The target is an ArsR family transcriptional regulator from the Terrabacteria group.

Target sequence: MNEKELTSSFKALSCETRRKIIYLLKSKCLCAGDIAKHFELTGATISHHLKVLAEGNLITSKKVGLEIYYSLNIEKYNVLSRWFQFLNDIENFKEKGIK

Starting nanobody, numbered sequentially along the chain: QVQLQESGGGLVQAGGSLRLSCAASGNTDSIIATGWYRQAPGKEREFVASISSGDHTSYADSVKGRFTISRDNAKNTVYLQMNSLKPEDTAVYYCAVFLVSDMFSPDDFTYWGQGTQVTVSS

The predicted pose of the binder on its target:
């Protein structure tokens, strides 16, 4: 994962509203209309948050009929988890693992 | 596995009403949206209406204000109430379900009903 991708992911995670959207999508697939029902924000503001999340590769989307449905991009969370484990693991440099 | 059973089609005079039903059975917990599509002779299948698991509805412009989609979760059934029917609404109507697994599939829907004919005479 390059630094641009990492920066985009952290930008997406840095906002409380976007983290709440992520929590809402745990084990769910929702359209923007369903997501908007959980916030006192305009549809345009919700769409902007979803765009930032998508740019950070934290969500994936698919158009069905006239609606776009969103789910978590689980692989990205696995990549970020491994990155944090690398930072936390003092013994990691001894194992010849990449990290 | 999901099985869909459509019903409620038929012949109706212009200005009349019909209610279509789409009963789902099997592994229905994975359904995140249900849609209605229609295909008239010589035309491509077109979107009519959809309802999400969160009760968000959307409609094609040609049917807004005349058609209403709804869901009865106890019966695992989605309805399409069609009012003020016009001859141009004549088509085979299909229901389809969008599953969690379809988020990662090239196809929009994995499971379709067999279709029900709606004929609106002038």
């Amino acid at each position: 994962m390059n630094e641009k991708e990492l920066t985009s992911s952290f930008k997406a995670l840095s906002c409380e509203t976007r983290r709440k959207i992520i929590y809402l999508l745990k084990s769910k697939c929702l359209c923007a209309g369903d997501i908007a029902k959980h916030f006192e924000l305009t549809g345009a503001t919700i769409s902007h948050h979803l765009k930032v999340l998508a740019e950070g590769n934290l969500i994936t989307s698919k158009k069905v009929g006239l609606e776009i449905y969103y789910s978590l991009n689980i692989e990205k969370y696995n990549v970020l988890s491994r990155w944090f484990q690398f930072l936390n693991d003092i013994e990691n440099f001894k194992e010849k693992g990449i990290k | 596995q999901v099985q869909l059973q459509e019903s409620g089609g038929g012949l109706v005079q212009a200005g009349g009403s019909l209610r279509l039903s789409c009963a789902a059975s099997g592994n229905t917990d994975s359904i995140i949206a249900t849609g209605w599509y229609r295909q008239a002779p010589g035309k491509e299948r077109e979107f009519v209406a959809s309802i999400s698991s969160g009760d968000h509805t959307s409609y094609a412009d040609s049917v807004k204000g005349r058609f209403t989609i709804s869901r009865d979760n106890a019966k695992n059934t989605v309805y399409l109430q069609m009012n003020s029917l016009k001859p141009e609404d004549t088509a085979v109507y299909y229901c389809a379900v969008f599953l969690v697994s379809d988020m990662f599939s090239p196809d929009d829907f994995t499971y379709w009903g067999q279709g029900t004919q709606v004929t609106v005479s002038s």

All structures and outcomes here come from computer prediction, and none has been measured.

Q: In the starting nanobody, I32 of CDR1 rests against target C29, while M103 of CDR3 lies across C29, T60 to K62, Y69 and Y70. How does a variant with I32->V and M103->F compare?

A: It ranks about the same, so the starting design remains the parent. V32 adds target Y69 and F103 adds S71, while binder F98 loses Y69. Both substitutions keep a hydrophobic side chain, which may explain the tolerance.

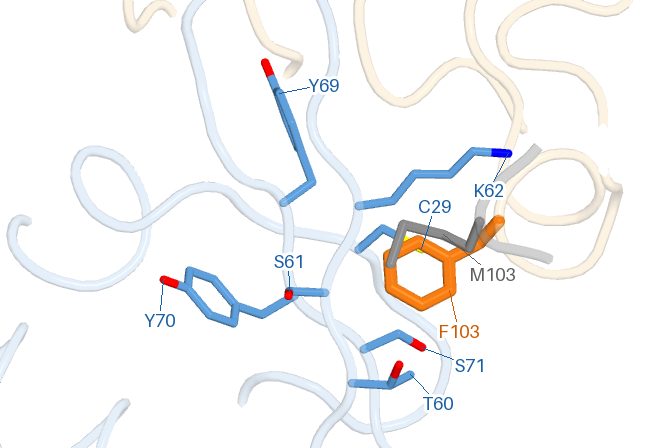
M103->F beside target C29, T60 to K62 and Y69 to S71, with the old side chain gray, the new one orange and the target blue. Here and below, any dashes link polar atoms that lie close in one sampled model; the text goes by what most predictions agree on, which may be fewer bonds.

Q: Binder P106 only grazes target K62, and D108 grazes K62 and K63. What follows from the CDR3 substitutions M103->E, P106->S and D108->Y?

A: The variant is strongly disfavored by the calculation and is dropped. It cannot be placed reliably on the target. A carboxylate may suit the largely uncharged patch around methionine poorly, and losing proline could loosen the loop, but the effects cannot be separated.

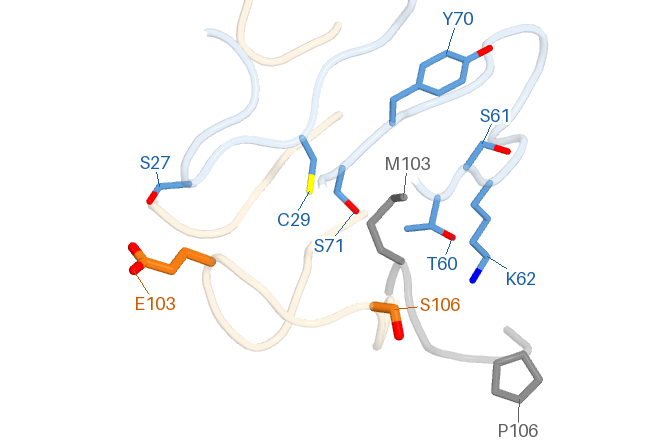
M103->E and P106->S, laid onto the parent's pose, near target C29, T60 to K62, Y70 and S71.

Q: In CDR1, I32 touches target C29 and A33 touches Y69. In CDR2, D55 brushes the target's helix at D34 and K37. What do I32->V, A33->V and D55->S do?

A: This variant outperforms in silico and becomes the parent. V32 touches C29 and Y69, V33 spans V64 and Y69, and S55 makes a backbone hydrogen bond with K37. Binder F98 loses Y69 and M103 loses Y70. Valine probably fills the space by the target's strands better than alanine, and serine removes a negative charge near D34, though neither is tested alone.

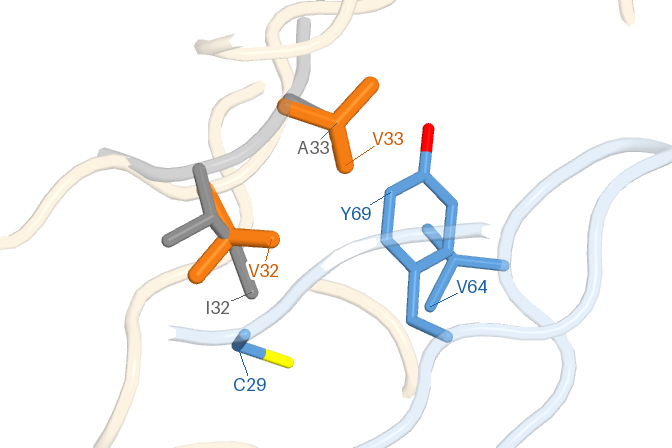
I32->V and A33->V with target C29, V64 and Y69.

Q: In CDR3, F98 lies against target K62 and V64, and M103 now covers C29 and T60 to K62. How do F98->L and M103->F fare?

A: The pair ranks better and is carried forward. L98 has only slight contact with K62 and V64. F103 gives up T60 but adds Y69, Y70, S71 and a backbone hydrogen bond with K62. Binder V100 picks up C29, and D102 loses its bond with K62. The ring seems to suit this broad patch, yet it brought no gain alongside I32->V earlier, so the benefit may depend on L98 or the other inherited substitutions.

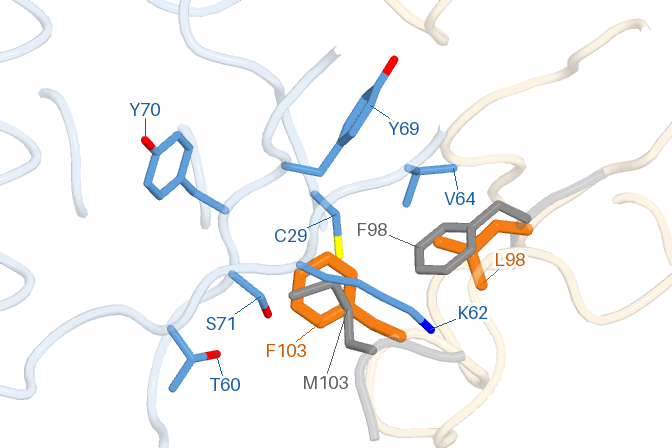
M103->F and F98->L with target C29, K62, V64 and Y69 to S71.

Q: In CDR2, S50 has no persistent target contact, while S52 hydrogen bonds to target D34 and touches Y69. What about S50->W with S52->P?

A: The result is predicted to be severely damaging, with no dependable binding geometry, and the parent stays. Proline removes the hydroxyl available to D34 and constrains the backbone, while tryptophan may be too large for its position.

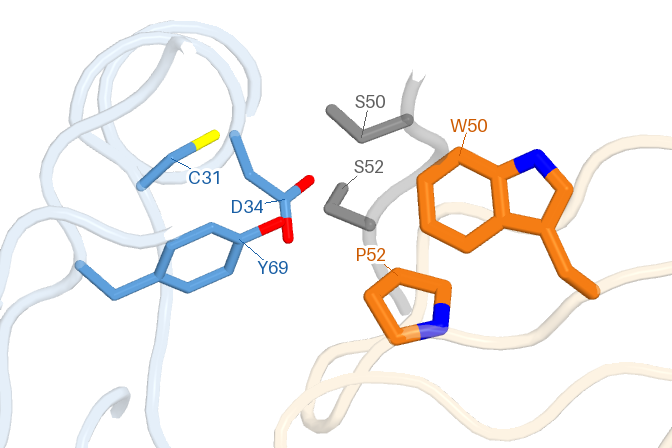
S52->P and S50->W near target C31, D34 and Y69.

Q: Late in CDR3, F109 touches target V64, and T110 makes no lasting contact. What is the effect of F109->Y and T110->S?

A: The variant is expected to be a stronger binder and takes over as parent. Y109 still touches V64, and S110 remains clear of the target. The contacts do not explain the gain.

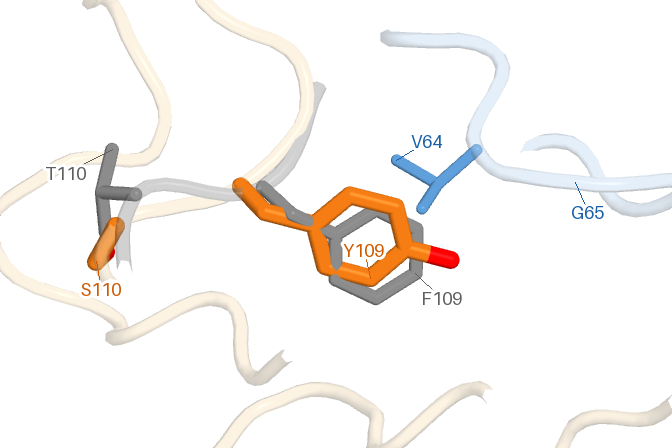
F109->Y and T110->S near target V64 and G65.

Q: Binder V32 touches target C29 and Y69, G54 of CDR2 makes a backbone hydrogen bond with K37, and F103 covers C29 and the strands. How do V32->A, G54->Y and F103->M rank?

A: Far worse, so none is kept. A32 loses Y69, and Y54 meets K28, L30 and D34 but lacks the K37 bond. M103 retains broad contact, though without the K62 backbone bond. New contacts elsewhere, including a hydrogen bond from binder S58 to E67, do not compensate. Since methionine served in earlier parents, a bulky ring beside the helix is a plausible culprit, perhaps together with the smaller A32.

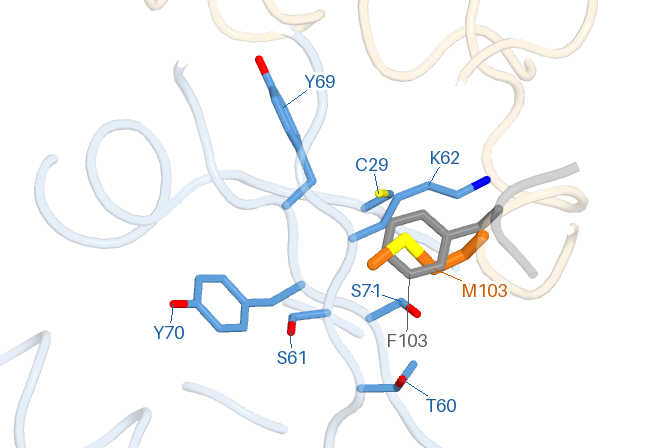
F103->M with target C29, T60 to K62 and Y69 to S71.

Q: In CDR3, V100 touches target C29, and S101 has no regular partner. What happens with V100->K and S101->E?

A: The calculation sees little difference, and the parent is retained. K100 keeps C29, touches S27 and hydrogen bonds to the S27 backbone, while E101 finds no partner. These positions are probably exposed enough to accommodate charge.

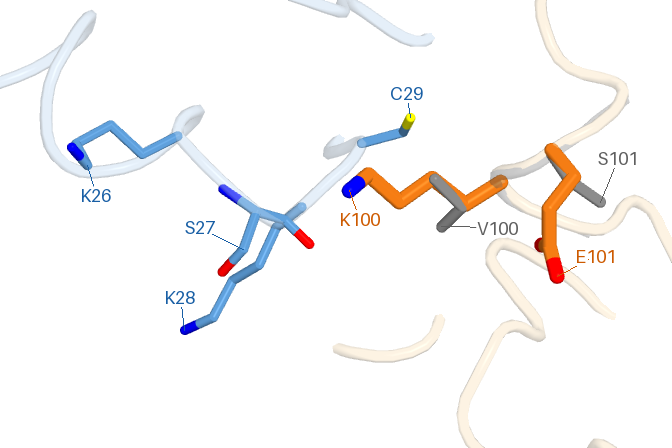
V100->K and S101->E beside target K26 to C29.

Q: Binder D108 skims target K62 to V64, and Y109 rests on V64. How do D108->N and Y109->K perform?

A: They underperform by a wide margin in silico and are discarded. N108 hydrogen bonds to K62, but K109 loses V64 and binder D107 loses its backbone bond with K62. Binder S58 gains a bond with E67, and F104 gains S71. Losing the aromatic cover on V64 probably hurts, as may making the loop more positive beside target K62 and K63.

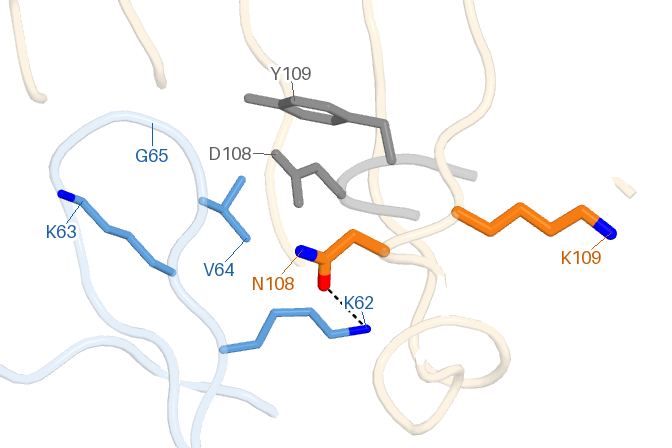
D108->N and Y109->K near target K62 to G65.

Q: In the current parent, S55 only brushes target D34 and K37, and V100 touches C29. What comes of S55->G with V100->K?

A: Both are predicted to be tolerated, without a gain, so the parent stands. G55 is as peripheral as serine, and K100 again touches S27 and C29 and bonds to the S27 backbone. That extra bond has now appeared twice without benefit, perhaps because water competes for it.

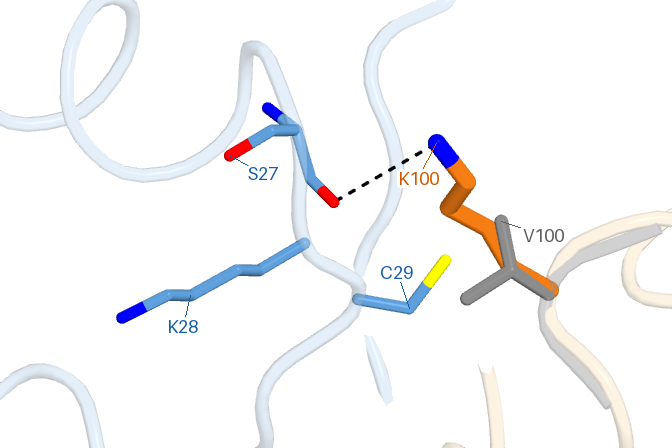
V100->K beside target S27, K28 and C29.

Q: Binder S52 bonds to target D34 and touches Y69, while F104 of CDR3 leans on T60. How does the variant with S52->Y and F104->E do?

A: It is expected to be a much weaker binder and is set aside. No convincing arrangement of the complex emerges. Tyrosine may not fit where serine sits between D34 and Y69, and glutamate removes a hydrophobic contact. Either could be responsible.

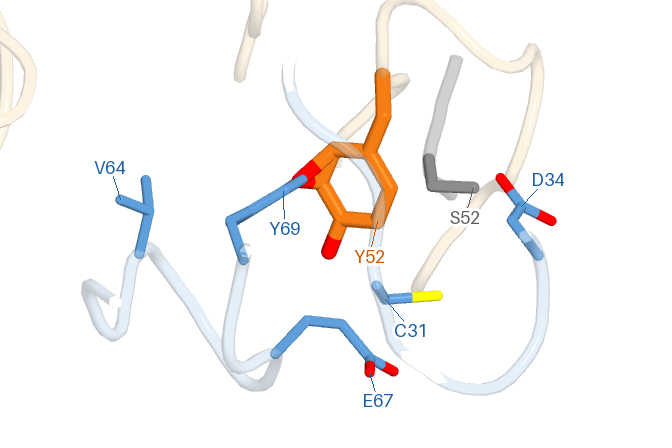
S52->Y near target C31, D34, V64, E67 and Y69.

Q: Binder D107 makes a backbone hydrogen bond with target K62, and D108 lightly touches K62 to V64. What do D107->S and D108->E change?

A: The ranking is essentially level, and the parent is unchanged. S107 preserves the bond, which suggests that it does not need the aspartate side chain. The longer E108 touches V64 and bonds to the backbone of G65, with no evident net benefit.

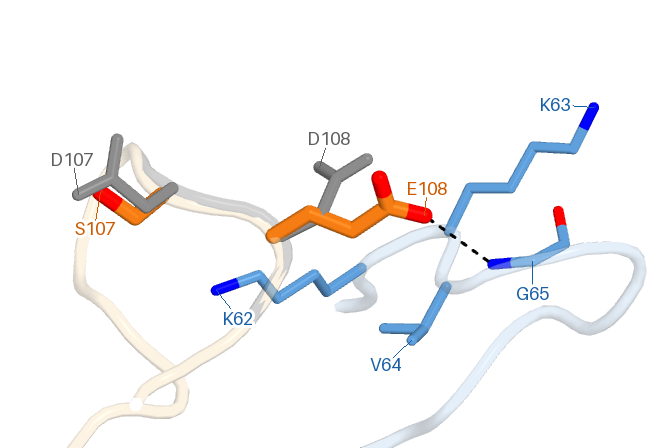
D108->E and D107->S along target K62 to G65.

Q: Binder G54 bonds to target K37 through the backbone, and F103 contacts C29, S61, K62 and Y69 to S71. What results from G54->W and F103->I?

A: The calculation strongly disfavors this variant, and it is not adopted. W54 touches L24, K28, L30, D34 and H38 but loses the K37 bond. I103 holds only C29. Binder V100 loses C29, while L98 gains K62. Tryptophan's new contacts apparently cannot make up for the altered fit at the helix and the retreat from the strands.

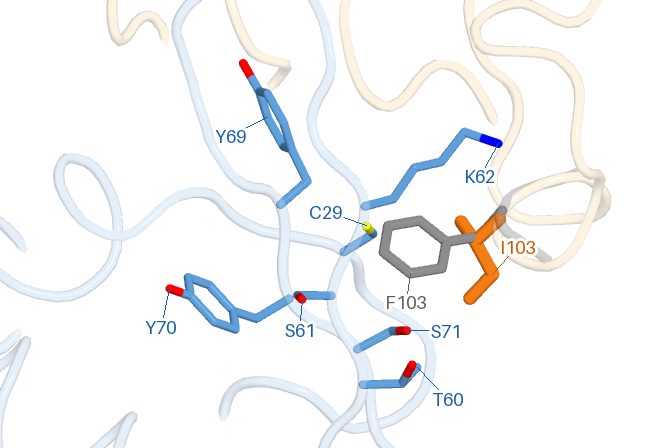
F103->I with target C29, T60 to K62 and Y69 to S71.

Q: Binder S50 now grazes target Y69, S52 engages D34 and Y69, and F103 spans C29 and the strands. How do S50->H, S52->R and F103->L compare?

A: They rank far worse and are rejected, with the nanobody's placement left uncertain. Arginine could in principle pair with D34, but larger residues at 50 and 52 may crowd the interface. The cost of leucine itself cannot be judged.

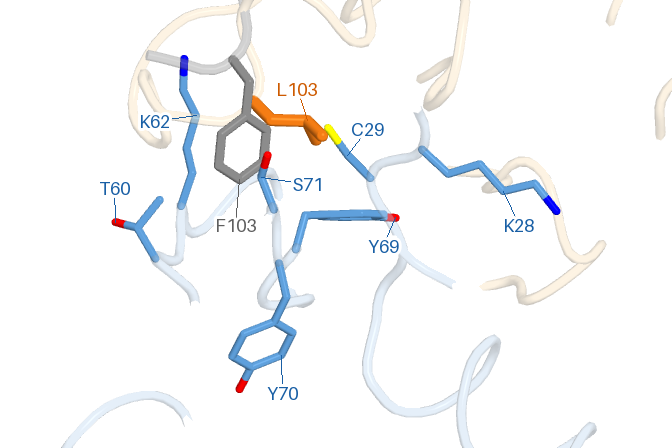
F103->L, laid onto the parent's pose, near target C29, K62 and Y69 to S71.

Q: Binder L98 lies just within reach of target K62 and V64, and Y109 touches V64. What about L98->E with Y109->F?

A: A large loss is predicted, no trustworthy complex forms, and the parent is kept. Phenylalanine occupied 109 in earlier parents, so suspicion falls mainly on E98. Despite the nearby K62, a charge may be costly in a partly enclosed position next to V64.

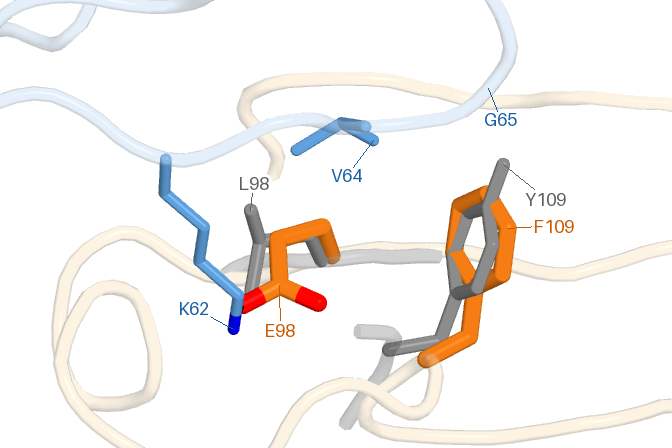
Y109->F and L98->E near target K62, V64 and G65.

Q: In CDR2, S50 is at the edge of target Y69, and G54 bonds to K37. How do S50->P and G54->L fare?

A: The variant falls far behind in silico and goes no further. The prediction settles on no reliable pose. Proline may distort the strand leading into CDR2, and leucine may disturb a turn that relies on glycine's small size and flexibility.

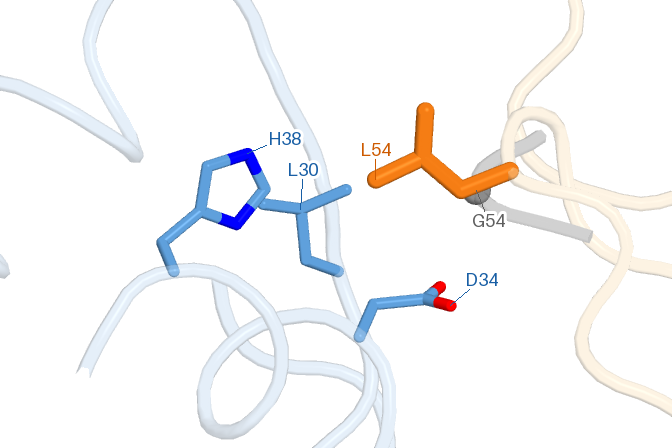
G54->L near target L30, D34 and H38.

Q: In CDR2, S53 faintly contacts target C29 and L30, while F103 covers C29, S61, K62 and Y69 to S71. What follows from S53->I and F103->R?

A: The variant ranks on a par with the parent, which stays. I53 only skims L30 and D34, and R103 touches just C29 and S71. Binder L98 gains K62, V100 loses C29, and F104 shifts from T60 to S71. The contacts do not explain why so much can be lost at so little cost, but a ring at 103 is evidently not essential in this combination.

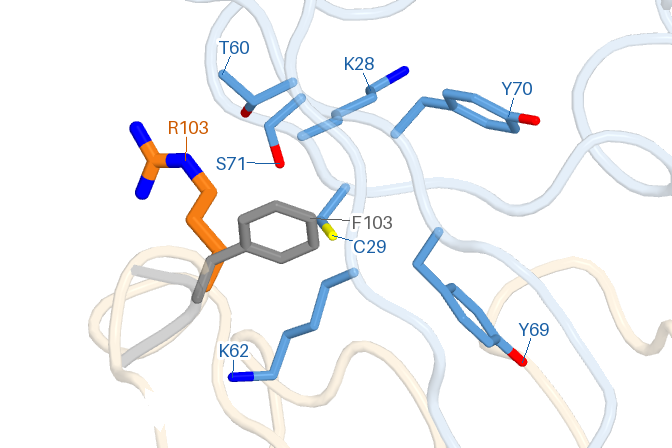
F103->R near target C29, K62 and Y69 to S71.

The best design overall is the parent established by F109->Y and T110->S. It also carries I32->V, A33->V, D55->S, F98->L and M103->F, ranks far better than the start and has a confidently predicted interface.

Final sequence: QVQLQESGGGLVQAGGSLRLSCAASGNTDSIVVTGWYRQAPGKEREFVASISSGSHTSYADSVKGRFTISRDNAKNTVYLQMNSLKPEDTAVYYCAVLLVSDFFSPDDYSYWGQGTQVTVSS

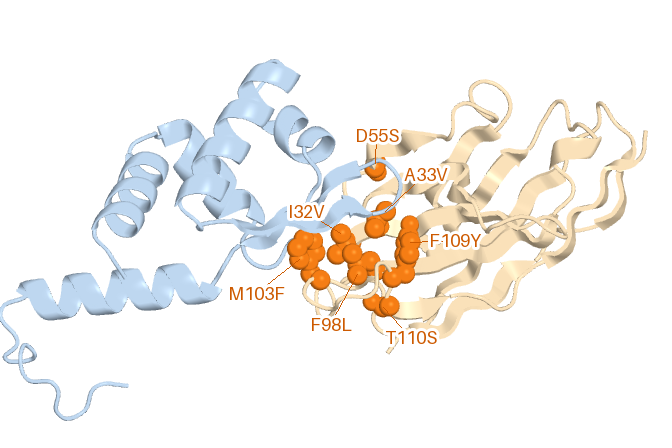
The final complex, with the target pale blue, the binder pale orange and side chains that differ from the start as orange spheres.

The predictions favor a binder that covers target C29, V64 and Y69 with hydrophobic side chains: valines at 32 and 33, leucine at 98 and an aromatic residue at 109. Phenylalanine at 103 reaches broadly across the strands, although methionine and, in one combination, arginine are accommodated. Backbone hydrogen bonds from 103, 105 and 107 hold target K62. Binder F104 touches T60, while the unvaried F47, H56 and S58 meet target G65 to E67, with H56 also touching C31 and G33.

Beside the target's helix, the predictions favor small CDR2 residues: S50, S52 for its bond to D34, and G54 for its backbone bond with K37. They argue against bulk or proline there, and against glutamate at 98, 103 or 104 and lysine at 109, although each was tried only alongside other substitutions. Positions 55, 100, 101 and 107 appear more permissive, and extra hydrogen bonds at the rim bring no predicted advantage.